# Mutating a nanobody against a lytic transglycosylase domain

The surface this nanobody covers is a patchwork of helices and loops, where aromatic and aliphatic side chains lie among several arginines. It belongs to a lytic transglycosylase domain-containing protein from Pseudomonadota.

Target sequence: MDSVRTALGSAIANQAPPVPEFRNTESKLAYLRWLGAMSERLKKKMPELQIRQEFLQAVWYESKRAGLDVTLVMGLIQVESNFRKFAVSSVGARGYMQVMPFWTRVIGDGDPGKLFHMQTNLRFGCVILRHYLDRERGDNFLGLGRYNGSRGRAPYPEAVFAAQRGWRPDDRAVG

Starting nanobody sequence: DVQLVESGGGLVQPGGSLRLSCAASESSIAPFPMAWYRQGPGEQRELVAVITEDGATDYADSVKGRFTISRDNAKNMVYLLMSNLRPEDTAVYYCNRIKGGPWGQGTQVTVSS

Modelled complex:
Amino acid sequence: MDSVRTALGSAIANQAPPVPEFRNTESKLAYLRWLGAMSERLKKKMPELQIRQEFLQAVWYESKRAGLDVTLVMGLIQVESNFRKFAVSSVGARGYMQVMPFWTRVIGDGDPGKLFHMQTNLRFGCVILRHYLDRERGDNFLGLGRYNGSRGRAPYPEAVFAAQRGWRPDDRAVG
Amino acid sequence: DVQLVESGGGLVQPGGSLRLSCAASESSIAPFPMAWYRQGPGEQRELVAVITEDGATDYADSVKGRFTISRDNAKNMVYLLMSNLRPEDTAVYYCNRIKGGPWGQGTQVTVSS
């Protein structure tokens, strides 16, 4: 079974994000601190606590699963949809990470309606971003350009990096 | 940025065929999924066919089995072979990168008896 389909089935059936695994108590505490801090910053854009917490849990899980910097993914989501679950672009890109429906047929089960489900959208977006970063040997500037179709041009990657800075931990608070 | 010039449209009878061409310049299309879109009178632009940078394809249900997208990265070209055309395929056809960008003028396809 495709691991993408397995994770999607689990998330949809439970209507809750998968629970992350931690190597030790310190890692779990760092996660909980991150969750609390980012929840506070995200409150104005996502005022409903339960939805906001589930979103952040899903972003953490899918980012780590794809080997992505969570702050990069948060910055990308801000630029792509401003954290709106039901965003649709003029060319049909859908949801938090603005995933084009054809991806559901290329790497999924072919149901583009699932791109409005939180976990599903984040899984596709993170897998696609990982793919493009790998094509650019980890170069975030060029990989982001592939993600949005502007490879080599500055405006989109710079917007994502600017947004990303707003989701990094406060250096004074962390220490 | 990329510049796109569509051509190959025209007037054709139902059941006929046309081959559309998209010539890209100023930037390579090789890194990107490319797509054909169409816009009928009073309608929004609709995604018709996609070809990934690796050659995988996908089609709208309304054209599956009748249209074939292809690309030639060396010539910086994208093509759409349309067969068994129907009146509802009448539209201006545009190519672009999958998430959009600068649009060309498009090429008109009219399917009418």

All structures and binding effects here, however plausible, are computed rather than measured. Residues are numbered sequentially along each chain, not by an antibody scheme. Each variant makes a mutation in the nanobody and is compared with the reference, the best design so far.

## 1. D58L

By the model's reckoning, the D58L variant is a weaker binder than the starting design, which remains the reference. In CDR2, D58 rests against target F102 and forms a salt bridge with target R105. Leucine keeps F102 and reaches target V106, but cannot pair with a charge. The binder's Y59 backbone gains a hydrogen bond to R105, while its Y37 loses target V91. The missing salt bridge probably contributes to the decline.

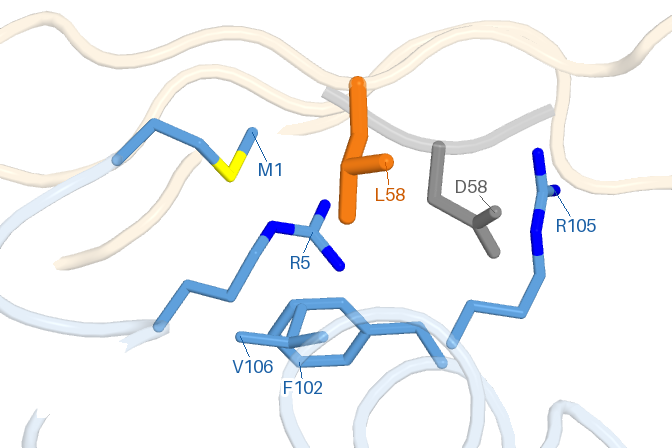
D58L near target F102, R105 and V106, with the old side chain gray, the new one orange and target residues blue. Dashes in these pictures mark polar contacts in a single prediction; the discussion ignores those that don't recur across predictions.

## 2. F32Y

Carrying F32Y, the binder is predicted to bind more readily, and this variant becomes the reference. The CDR1 phenylalanine lies against target loop residues G149 and R151. Tyrosine preserves both contacts and adds a hydrogen bond to the R151 backbone, which plausibly outweighs the contact lost between binder K99 and target N148.

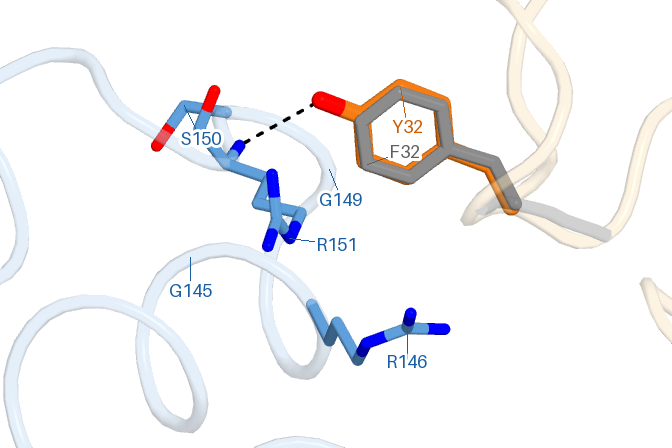
F32Y beside target G149, S150 and R151.

## 3. E53W

Introducing E53W is expected to lower binding sharply, so it is discarded. In the reference, this CDR2 glutamate hydrogen-bonds to target Y132. Tryptophan spreads across target W103, H131, Y132 and R135 without that bond. Binder D54 also loses its salt bridge to target R135, although binder K99 gains one to target E80. Broader contact seems a poor substitute for polar pairing here.

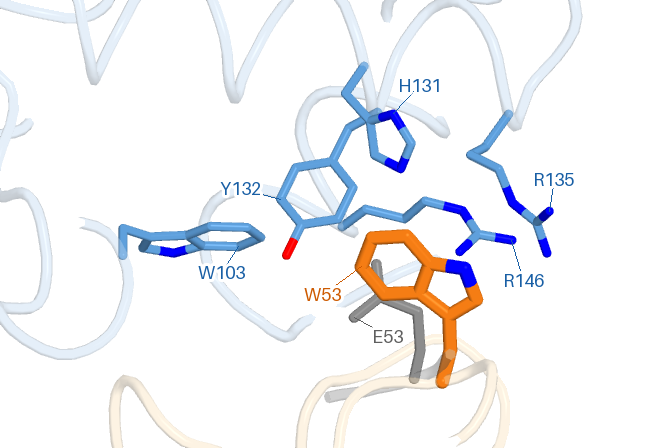
E53W among target W103, H131, Y132 and R135.

## 4. P33Y

Our calculations indicate that P33Y strongly disfavors complex formation, and the reference stands. The CDR1 proline sits against target F102. The tyrosine variant yields no reliable binding arrangement, so its contacts cannot be interpreted. Added bulk or the loss of proline's backbone constraint could be responsible.

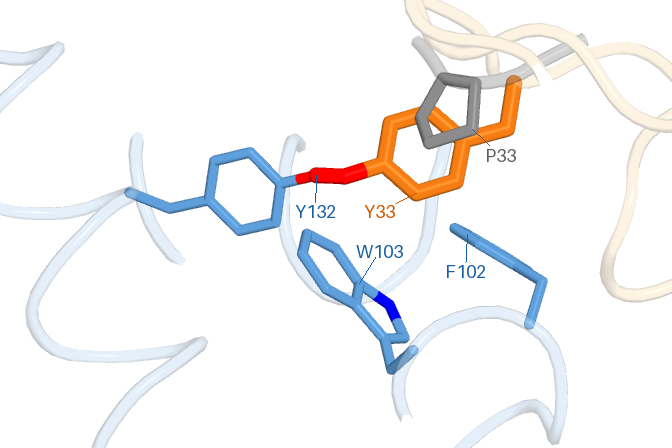
P33Y near target F102, W103 and Y132.

## 5. P31Y

The model rates the P31Y variant a stronger binder, making P31Y/F32Y the reference. This CDR1 proline touches target R146 and R151, and its backbone hydrogen-bonds to R146. Tyrosine still touches both arginines but hydrogen-bonds to R151 instead. An aromatic ring can lie against an arginine's flat, charged end, which may add to the benefit.

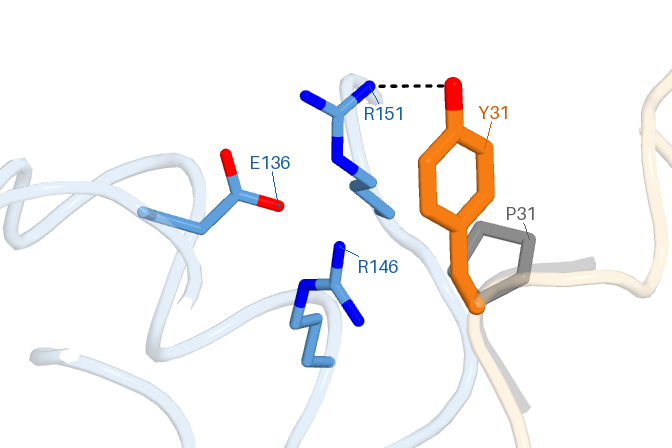
P31Y beside target R146 and R151.

## 6. Y32H

With Y32H, the binder is predicted to bind about as before, and tyrosine stays. Histidine retains the contacts with target G149 and R151 and the hydrogen bond to the R151 backbone. It also touches target S150 and bonds to the G149 backbone. Either polar ring appears to suit this loop.

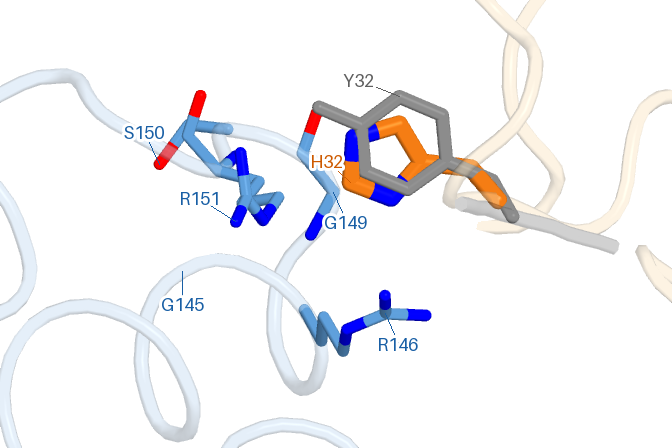
Y32H beside target G149, S150 and R151.

## 7. Y32M

Introducing Y32M should, by prediction, lower binding greatly, and it is not kept. Methionine touches only target G149, giving up both the contact and the hydrogen bond with R151. Its neighbors suffer too: binder Y31 loses its bond to target R151, and binder P33 loses target F102. The ring at 32 may help position the surrounding stretch of CDR1.

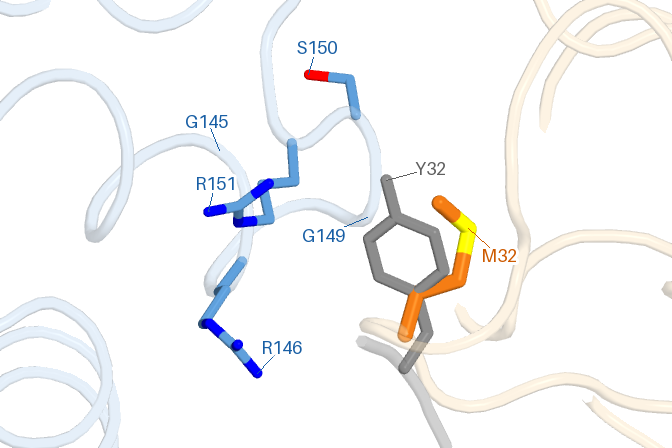
Y32M near target G149 and R151.

## 8. Y32N

The calculations indicate that Y32N strongly disfavors the complex, so Y32 remains. Asparagine also touches only target G149, and binder Y31 again loses its bond to target R151. A new bond from the binder's Y59 backbone to target R105 does not compensate. Polarity without a ring seems insufficient at 32.

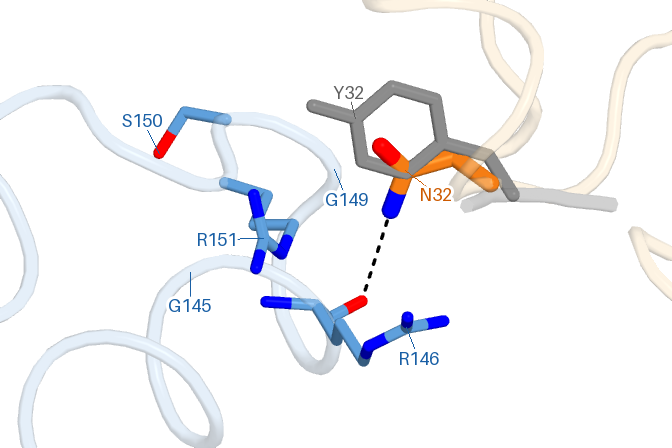
Y32N near target G149 and R151.

## 9. T57I

As modelled, the T57I variant is about as good a binder as the reference, which is retained. The CDR2 threonine only grazes target R5, and isoleucine makes no lasting contact, though binder D54 now touches target V4. Extra hydrophobicity probably has nothing to engage here.

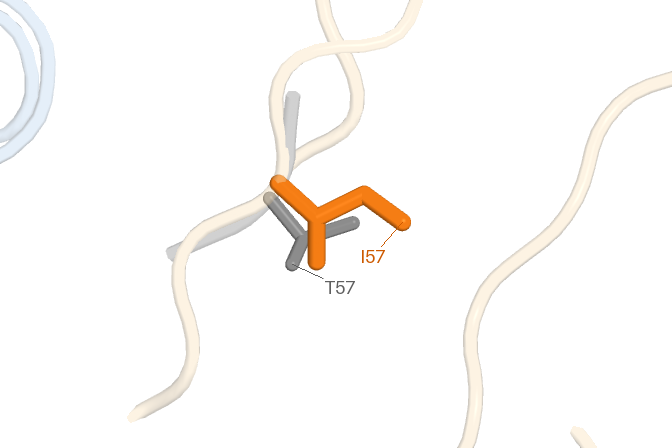
T57I, with no target residue close enough to be drawn.

## 10. G100K

Bearing G100K, the binder is expected to bind much as before, and glycine is kept. This CDR3 glycine just brushes target V91. Lysine instead meets target G149, while binder K99 gains a hydrogen bond to the backbone of target Y147. The contacts do not explain why these additions bring no clear gain.

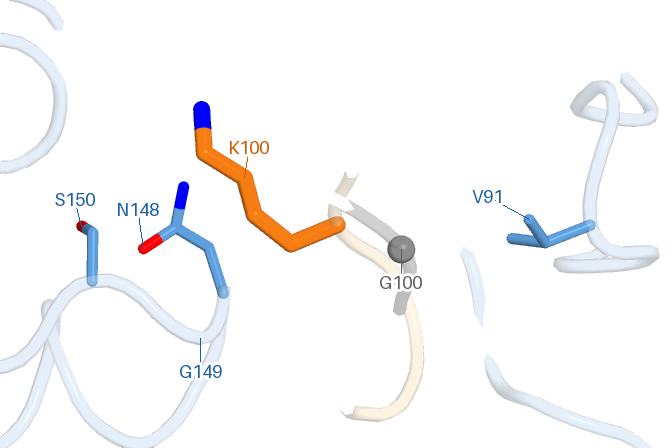
G100K near target V91, N148 and G149.

## 11. A56Y

Introducing A56Y is predicted to leave binding essentially intact, so the reference is unchanged. The CDR2 alanine makes glancing contact with target R5 and V106. Tyrosine settles against R5, but binder D58 loses contact with target F102. Gain and loss may roughly cancel.

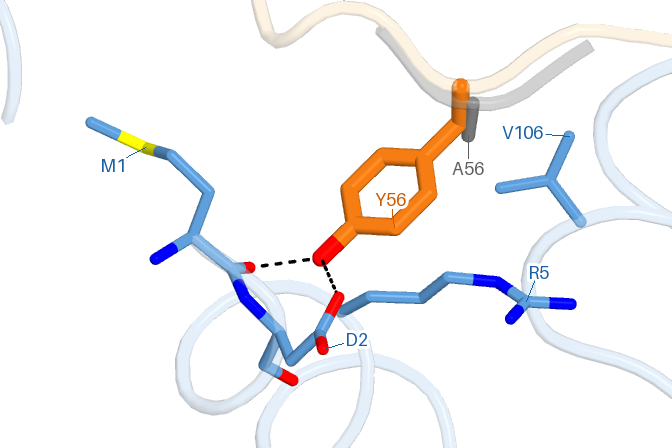
A56Y near target R5 and V106.

## 12. D54Y

Our calculations indicate that D54Y is roughly neutral toward complex formation, and it is not adopted. In this comparison, the CDR2 aspartate lies near the like charge of target D2. Tyrosine removes that potential repulsion and touches target M1, V4, R5, L8 and W103. It cannot, however, form the salt bridge with target R135 seen in other models, which might offset the added contact.

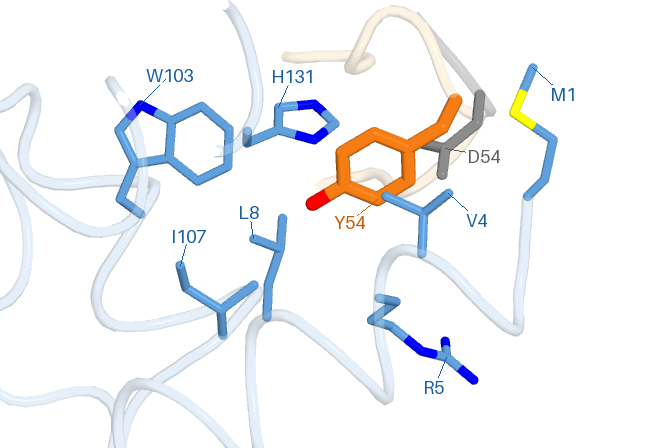
D54Y among target M1, V4, R5, L8 and W103.

## 13. Y31H

By the model's estimate, the Y31H variant is a weaker binder, so tyrosine is retained. Histidine touches both target arginines, but hydrogen-bonds to R146, through side chain and backbone, instead of R151. Binder Y32 gains contact with target S150, and binder E53 a salt bridge with target R135. Even together, these apparently fail to replace tyrosine's larger ring and its bond to R151.

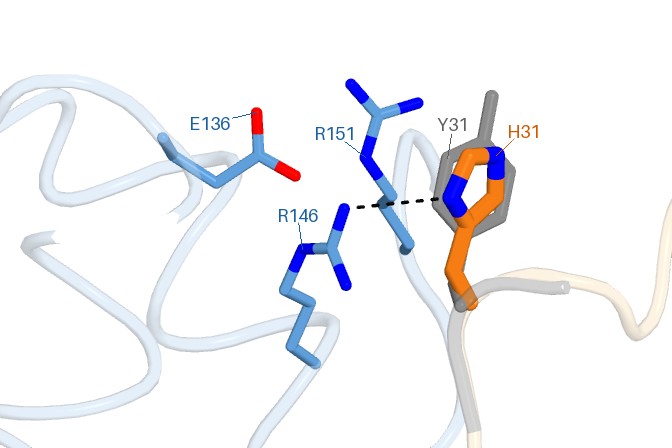
Y31H beside target R146 and R151.

## 14. Y31L

With Y31L, the binder is predicted to bind far less readily, and the mutation is dropped. Leucine touches target R151 and its backbone bonds to target R146, but it no longer lies against R146 or bonds to R151. An aliphatic side chain seems a poor partner for these arginines.

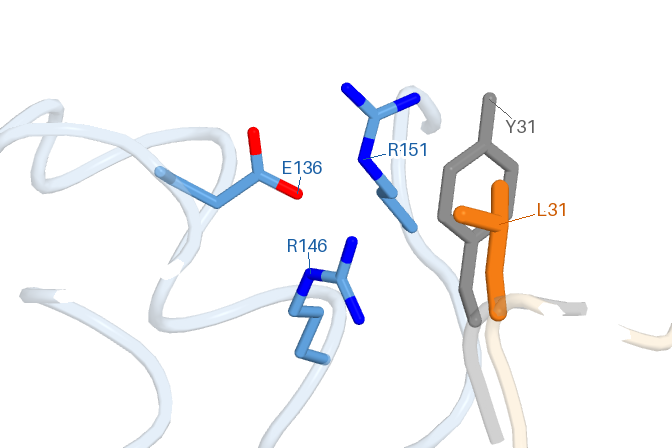
Y31L beside target R146 and R151.

## 15. P33L

Introducing P33L is expected to lower binding substantially, so proline stays. Leucine keeps target F102 and adds target W103, and binder Y32 gains target S150. However, binder Y31 loses its bond to target R151, and binder E53 no longer rests against target Y132. As with tyrosine, a larger, less constrained residue may disturb how the loops sit.

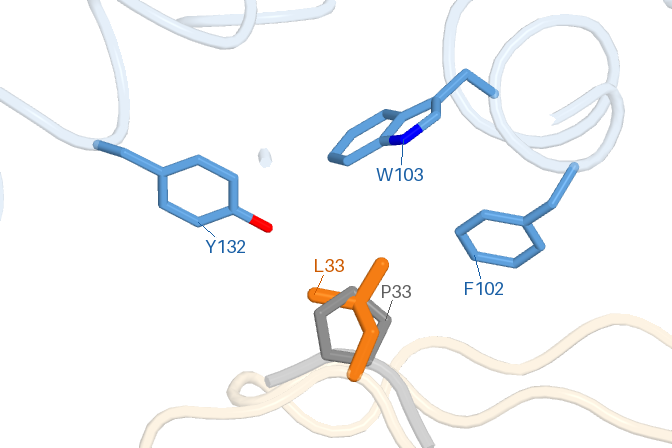
P33L near target F102, W103 and Y132.

## 16. Y31N

The calculations indicate that Y31N strongly disfavors the complex, leaving the reference in place. Like histidine, asparagine touches both target arginines and bonds to R146 rather than R151. Binder P33 also loses target F102. Histidine's milder decline suggests that a ring helps, though tyrosine does best of the residues tried here.

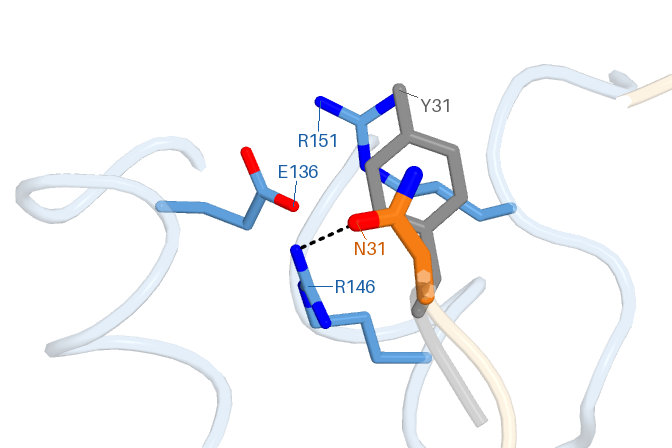
Y31N beside target R146 and R151.

## 17. I98S

The model judges the I98S variant a stronger binder, and it becomes the reference. In CDR3, isoleucine touches target M100 and F102, whereas serine touches only F102. The contacts do not explain the improvement, although a smaller side chain might relieve crowding.

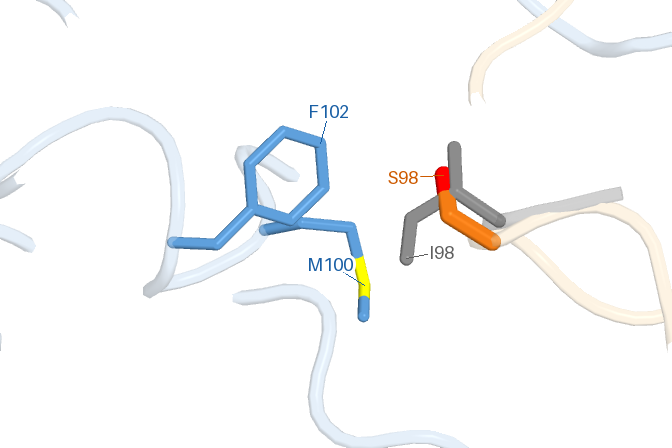
I98S beside target M100 and F102.

## The resulting design

The best design overall is P31Y/F32Y/I98S. It is predicted to bind far better than the starting nanobody, and its interface is modelled with confidence.

Final nanobody sequence: DVQLVESGGGLVQPGGSLRLSCAASESSIAYYPMAWYRQGPGEQRELVAVITEDGATDYADSVKGRFTISRDNAKNMVYLLMSNLRPEDTAVYYCNRSKGGPWGQGTQVTVSS

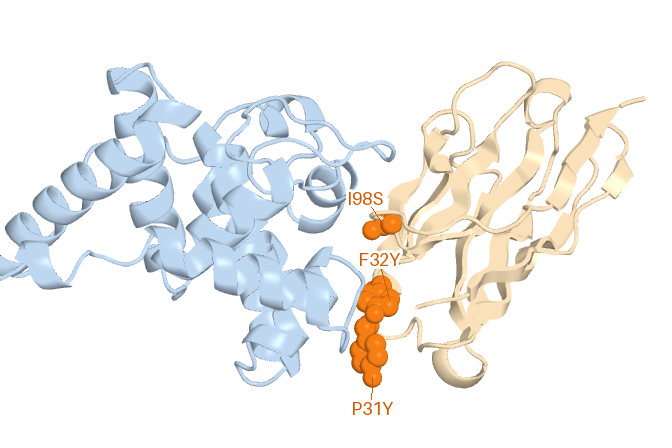
The whole final complex, with the target pale blue, the binder pale orange and the side chains changed by P31Y/F32Y/I98S as orange spheres.

## What this target wants from a binder

The predictions favor polar aromatic rings in CDR1, facing target R146, G149 and R151. Binder position 31 does best with tyrosine, and position 32 with tyrosine or histidine, each hydrogen-bonding to R151. Against target F102, they favor proline at binder position 33 and serine over isoleucine at 98.

In CDR2, they favor keeping E53, which bonds to target Y132, and D58, which pairs with target R105. In the final model, CDR3 also contributes through R97, bonded to the target G149 backbone, and K99, paired with target E80, though neither is tested by mutation.

The changes to avoid, on these predictions, are aliphatic or small amide side chains at binder positions 31 and 32, larger residues at 33, and hydrophobic replacements at 53 and 58. The mutations tried at 54, 56, 57 and 100 are tolerated without clear benefit. Touching more of this target does not in itself improve predicted binding.